Target, the DNA alkylation repair protein of Trichococcus flocculiformis: GFKSKTDTVLLEEIIKNNLNQKEFFINKAIGWSLRDFSKTNPVWVRAFISAHKDDLSSLSIREGSKYV

Starting binder: QSVSLIVLVAFMEDLPSLPREGRRKGVLIAVRRFMERVGVSEEYMEKLLKLAEEIAEQPEIDEELADELFDVFDEAIEEAEQ

Computed backbone of the complex, before any changes:
């Protein structure tokens, strides 16, 4: 699970650097990572998805928002 | 580092340059890193490796197999956290 602020910073940075990615498994893994982190910090995940809804793939949004 | 970050990085390292071959390699790498980080049971190891091989053998993306793989990731994490 996510244990530190450093993991949150890394997650945000990695996703932001891959917002235009078209590869299915990358976008699936982005969504899954957000879904997994929502178990720890659902408020952050909801805010992140809302802030990036025009840039995140629909797959990442659907998977990442499953529990928020 | 969380296991989900490890899996995401594994897919990112190999997929963009070689879509089909990268998919096979990326899936297998991601599964191996997941199993190493989570310390899955032998039952889950066999299930994950079989799914990764099935995904890598498909000529096109099979979204149902991908859904199953990530669902098994969730199940294995939940079991390990008990």
């Amino acid at each position: 699970g996510f244990k530190s602020k450093t993991d949150t910073v890394l997650l945000e940075e990695i996703i932001k650097n891959n917002l235009n990615q078209k590869e299915f498994f990358i976008n699936k893994a982005i969504g899954w990572s957000l879904r997994d982190f929502s178990k720890t910090n659902p408020v952050w995940v909801r805010a992140f998805i809302s802030a990036h809804k025009d840039d995140l793939s629909s797959l990442s949004i659907r998977e990442g928002s499953k529990y928020v | 580092q969380s296991v989900s970050l490890i899996v995401l990085v594994a897919f990112m390292e190999d997929l963009p340059s070689l879509p089909r071959e990268g998919r096979r390699k990326g899936v297998l790498i991601a599964v191996r890193r997941f199993m190493e980080r989570v310390g899955v049971s032998e039952e889950y190891m066999e299930k994950l490796l079989k799914l990764a091989e099935e995904i890598a053998e498909q000529p096109e993306i099979d979204e149902e197999l991908a859904d199953e793989l990530f669902d098994v990731f969730d199940e294995a994490i939940e079991e390990a956290e008990q």

All structures and binding outcomes here are computed, not measured in experiments.

## Mutant 1

Problem: With the starting binder as the template, what does S2L+L15Y do?

Solution: It scores level with the template. In helix 1, Y15 covers target F25 and I26 as leucine does, so a ring seems tolerated. L2 trades target F2 for a faint touch on D7.

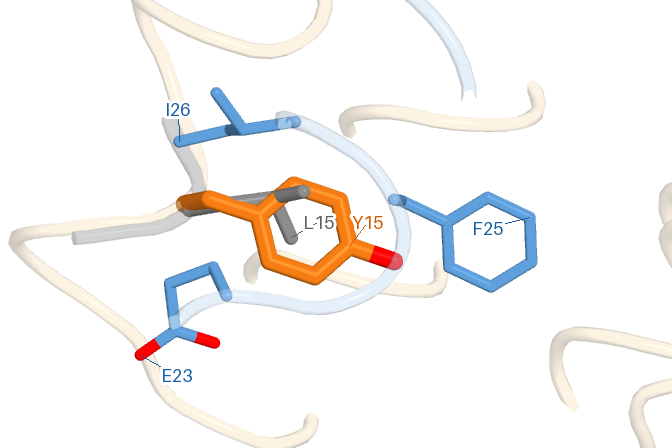
L15Y beside target E23, F25 and I26, with the old side chain gray, the new one orange and target residues blue. Here and below, any dashes link polar atoms that lie close in one sampled model; only those that persist from model to model count as bonds in the text.

## Mutant 2

Problem: How does L15Q+F73A compare?

Solution: It is predicted to bind far more weakly. Polar Q15 lets go of target F25 and I26, while little A73, in helix 4, hardly reaches target W32. Either loss of hydrophobic contact could be responsible.

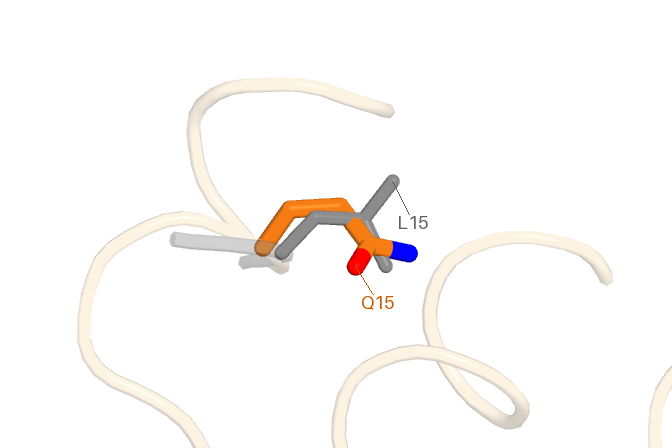
L15Q, with the old binder laid onto the new pose and no target residue near enough to draw.

## Mutant 3

Problem: What follows from S2Y+F70L?

Solution: The mutant scores far below the template, with no reliable pose. The original F70, in helix 4, lies against target F25, K28, A29 and W32. Leucine may fill that space poorly, though Y2 could contribute.

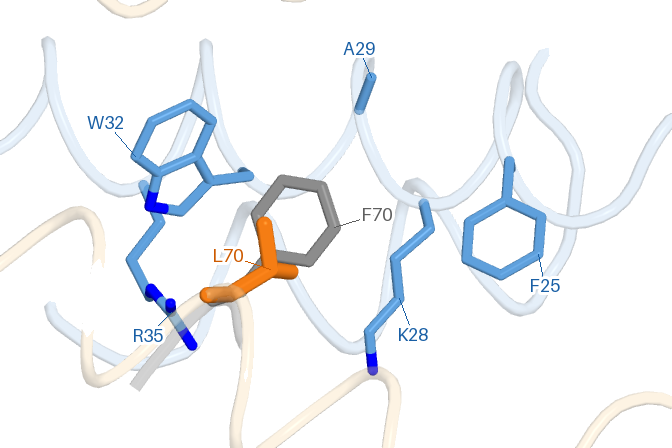
F70L with target F25, K28, A29 and W32.

## Mutant 4

Problem: How does I61F+F70M fare?

Solution: It is predicted to bind much more weakly, and its placement is uncertain. Flexible methionine lacks the flat face of F70, and a ring replacing loop residue I61 might crowd target F24 and F25.

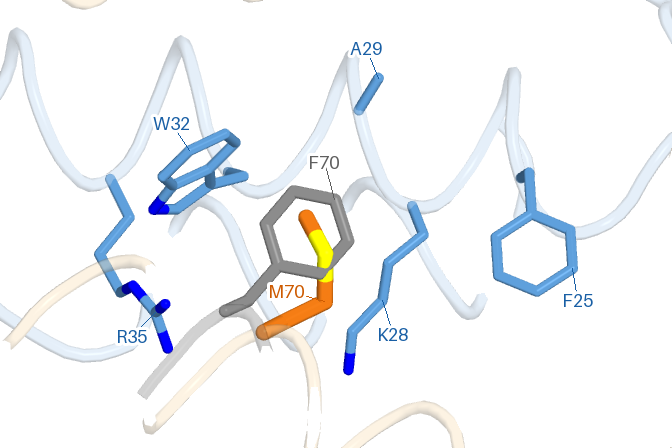
F70M with target F25, K28, A29 and W32.

## Mutant 5

Problem: What does V7W+M12H do in helix 1?

Solution: It scores below the template. W7 keeps valine's contact with target W32. H12 still meets target I14 and N18, adding a hydrogen bond to N18, but loses I26. That bond may not repay the lost nonpolar contact.

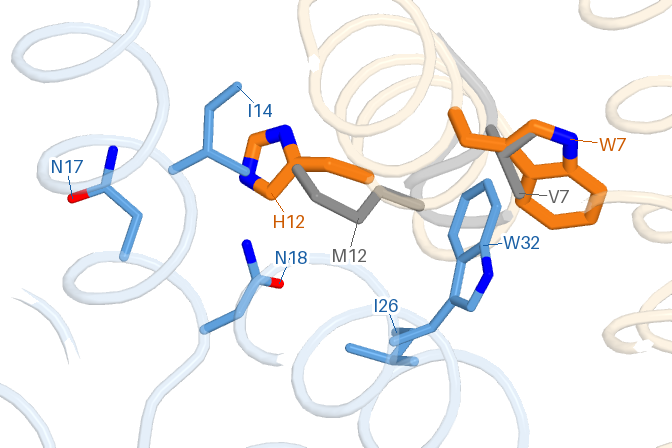
V7W+M12H with target I14, N18, I26 and W32.

## Mutant 6

Problem: Where does V7T+F70L land?

Solution: Far below the template, without a dependable pose. T7 puts a hydroxyl where valine meets target W32. However, F70L now shows this outcome with different partners, making it the likelier cause.

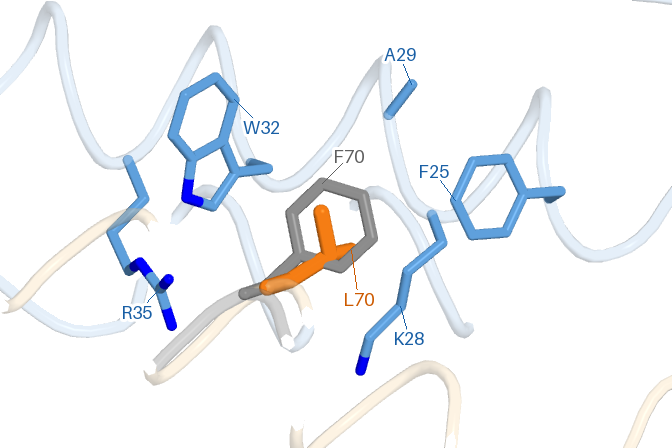
F70L near target F25, K28, A29 and W32.

## Mutant 7

Problem: What happens when L5F+F34L exchanges residue types between helices 1 and 2?

Solution: The mutant is predicted to bind more weakly. F5 retains target L10 and L11 and swaps D7 for I14. L34 loses phenylalanine's contact with target W32, perhaps because it is too short.

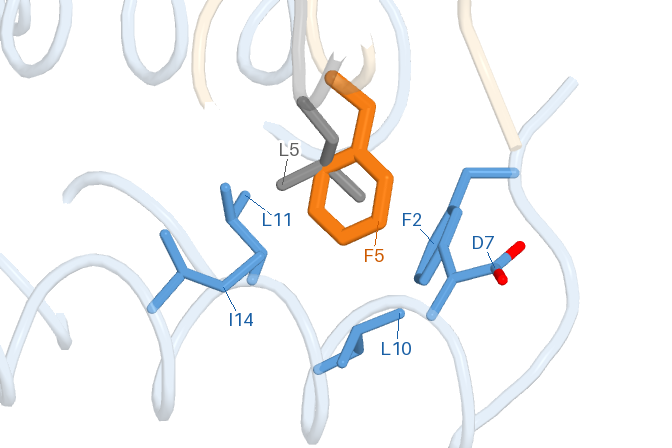
L5F with target D7, L10, L11 and I14.

## Mutant 8

Problem: How does E63R+D71S in helix 4 compare?

Solution: It scores about the same. R63 rests on target F24 as glutamate does, suggesting that charge matters little there. S71 gives up only a marginal contact with target R35.

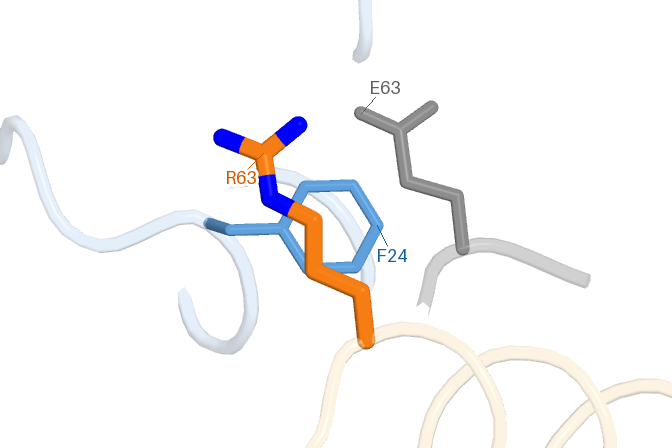
E63R beside target F24.

## Mutant 9

Problem: What is the effect of L8W+F73Y?

Solution: The mutant is predicted to bind far more weakly. L8 nestles among target I14, A29 and I30, whereas W8 keeps only A29, suggesting that it is too bulky. Y73 still contacts target W32.

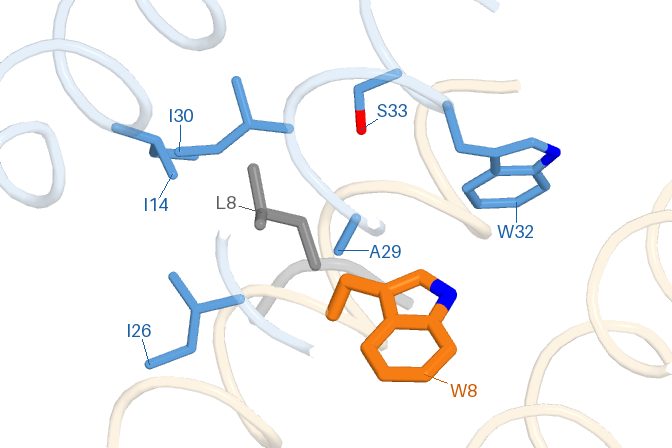
L8W with target I14, A29, I30 and W32.

## Mutant 10

Problem: How does D67M+F70E in helix 4 fare?

Solution: It falls far below the template, and no trustworthy pose emerges. M67 cannot form aspartate's salt bridge to target K28, and E70 brings charge to a largely nonpolar site. Both are plausibly costly.

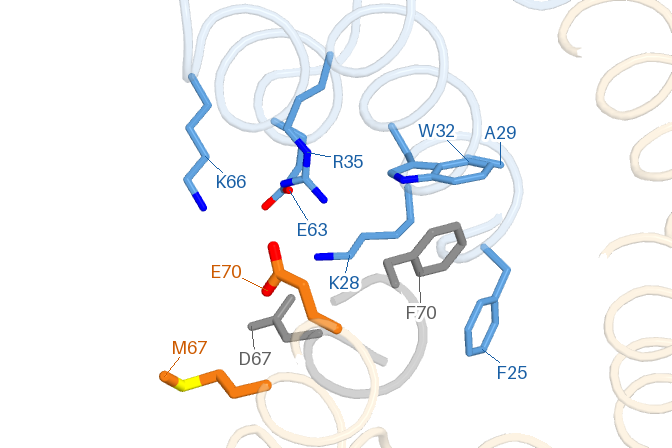
D67M+F70E laid onto the template's pose, with target F25, K28, W32 and R35.

## Mutant 11

Problem: What does P19V+E81L do?

Solution: Predicted binding is essentially unchanged. Neither original residue holds a steady target contact. V19, in a loop, only grazes target Q21, and L81 stays clear, so the added hydrophobic surface seems unused.

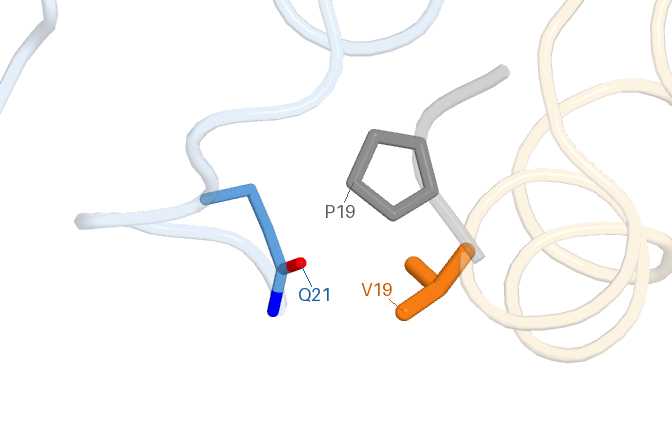
P19V near target Q21, with the old binder laid onto the new pose.

## Mutant 12

Problem: Where does Q1M+M12L land?

Solution: Above the template. M1 only brushes target D7 and L10, where glutamine rests on L10. L12 keeps target I26 but loses I14 and N18. These thinner contacts do not explain the gain. Both changes enter the template.

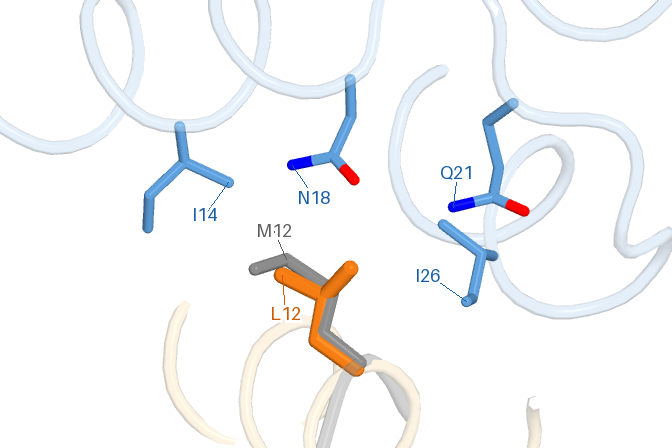
M12L with target I14, N18, Q21 and I26.

## Mutant 13

Problem: What happens when P16G+A66G places glycines in helices 1 and 4?

Solution: The mutant is predicted to bind more tightly and becomes the template. G16 loses proline's contact with target I26, and G66 meets target F24 and F25 more faintly than alanine. The backbone may settle differently, but the contacts give no clear reason.

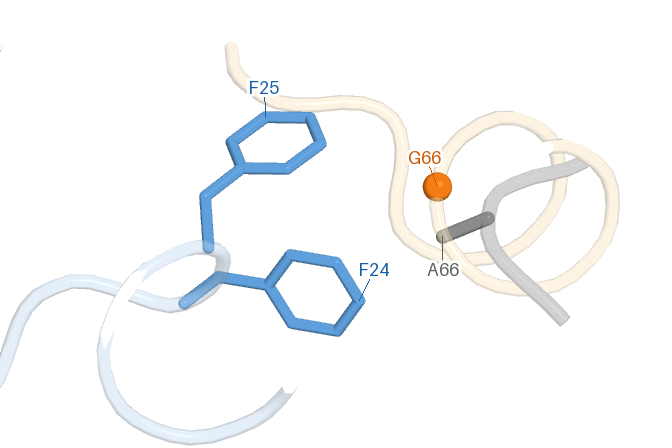
A66G beside target F24 and F25.

## Mutant 14

Problem: How does F34Y+L69V compare?

Solution: It scores far below the template. Y34 loses target W32, and the shorter V69 loses a light touch on target F25. Like leucine earlier, tyrosine fails to keep the F34 contact, perhaps because its hydroxyl fits poorly.

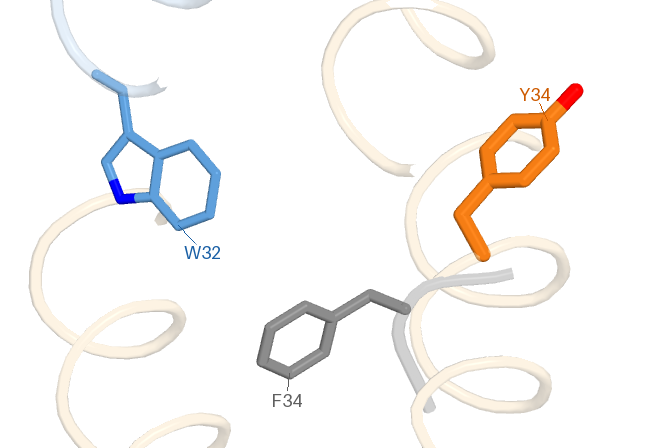
F34Y near target W32.

## Mutant 15

Problem: What follows from M1Y+V9S?

Solution: The mutant is predicted to bind more weakly. Y1 makes firmer contact with target L10 than methionine, and S9 skims target I14 as valine does. The contacts leave the decline unexplained, although serine is generally a modest helix former.

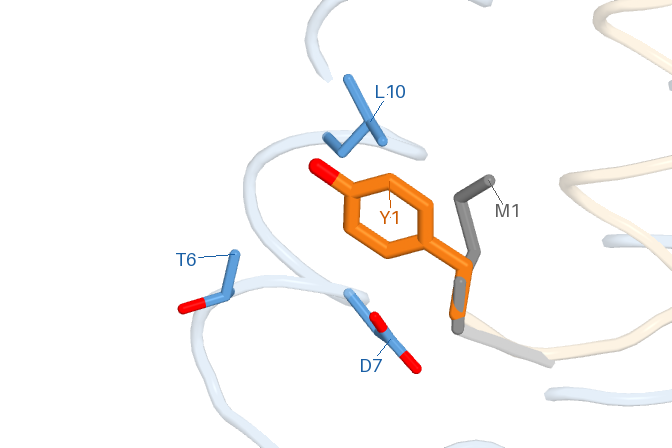
M1Y with target T6, D7 and L10.

## Mutant 16

Problem: How does L8I+F73Q fare?

Solution: It scores above the template and replaces it. The pose shifts: I8 meets target W32, S33 and D36, where leucine meets I14, A29 and I30. Q73 stays against target W32, and binder M1 gains a backbone hydrogen bond to target D7. The new seating may explain the gain, but neither change is tested alone.

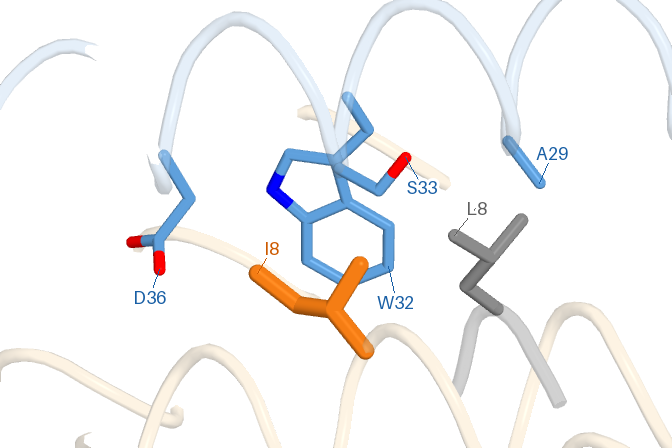
L8I with target A29, W32, S33 and D36, the old binder laid onto the new pose.

## Mutant 17

Problem: What does L69M+Q73I do in helix 4?

Solution: It is predicted to bind much more weakly. Locally little differs: M69 still grazes target F25, and I73 contacts target W32. However, binder M1 and L5 lose backbone hydrogen bonds to target D7 and D36, respectively, suggesting that the shifted pose is disturbed.

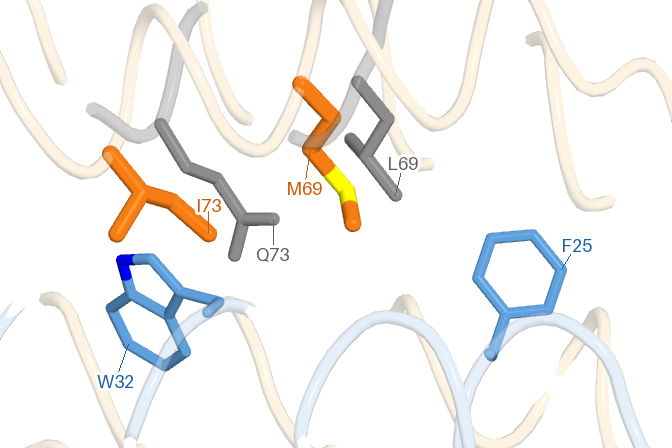
L69M+Q73I with target F25 and W32.

## Mutant 18

Problem: Where does L15S+D74F land?

Solution: Far below the template, with no credible pose. Serine removes the leucine that covers target F25, and phenylalanine cannot make the hydrogen bond from D74 to target W32. Either could account for the drop.

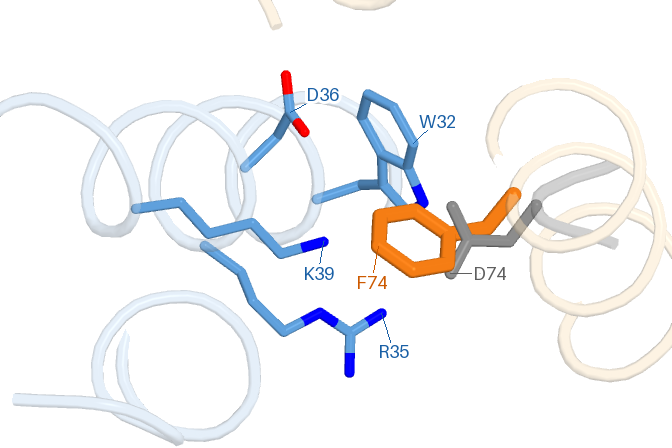
D74F with target W32, R35, D36 and K39.

## What the target wants

The best design is mutant 16, which carries Q1M+L8I+L12's precursor change M12L together with P16G+A66G+F73Q and scores far above the start, with a confidently modelled interface.

Final binder: MSVSLIVIVAFLEDLGSLPREGRRKGVLIAVRRFMERVGVSEEYMEKLLKLAEEIAEQPEIDEELGDELFDVQDEAIEEAEQ

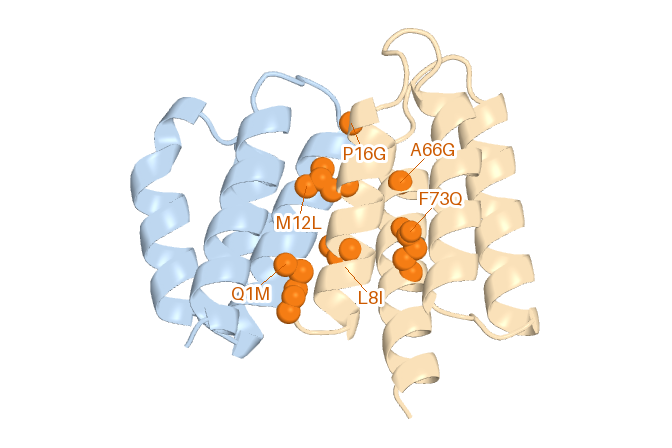
The final complex, with the target pale blue, the binder pale orange and side chains that differ from the start as orange spheres.

The predictions favor hydrophobic cover for the target's aromatic residues. Binder L15, V27, I55 and I61 gather around target F25, while I8, F11, F34 and I77 surround target W32. Binder F70 spans both, and every mutant replacing it loses a reliable pose. Medium-sized aliphatic side chains suit binder positions 8 and 12, with L12 finally covering target I14, I26, A29 and I30.

Polar partners complete the modelled interface: binder D67 pairs with target K28, D74 hydrogen-bonds to target W32, and S4 to target D36. Glutamine suits binder position 73 in the shifted pose.

The predictions argue against replacing binder F70, F34 or D74, putting tryptophan at position 8, or putting glutamine or serine at position 15. Because every mutant pairs two changes, these single-position preferences remain inferences.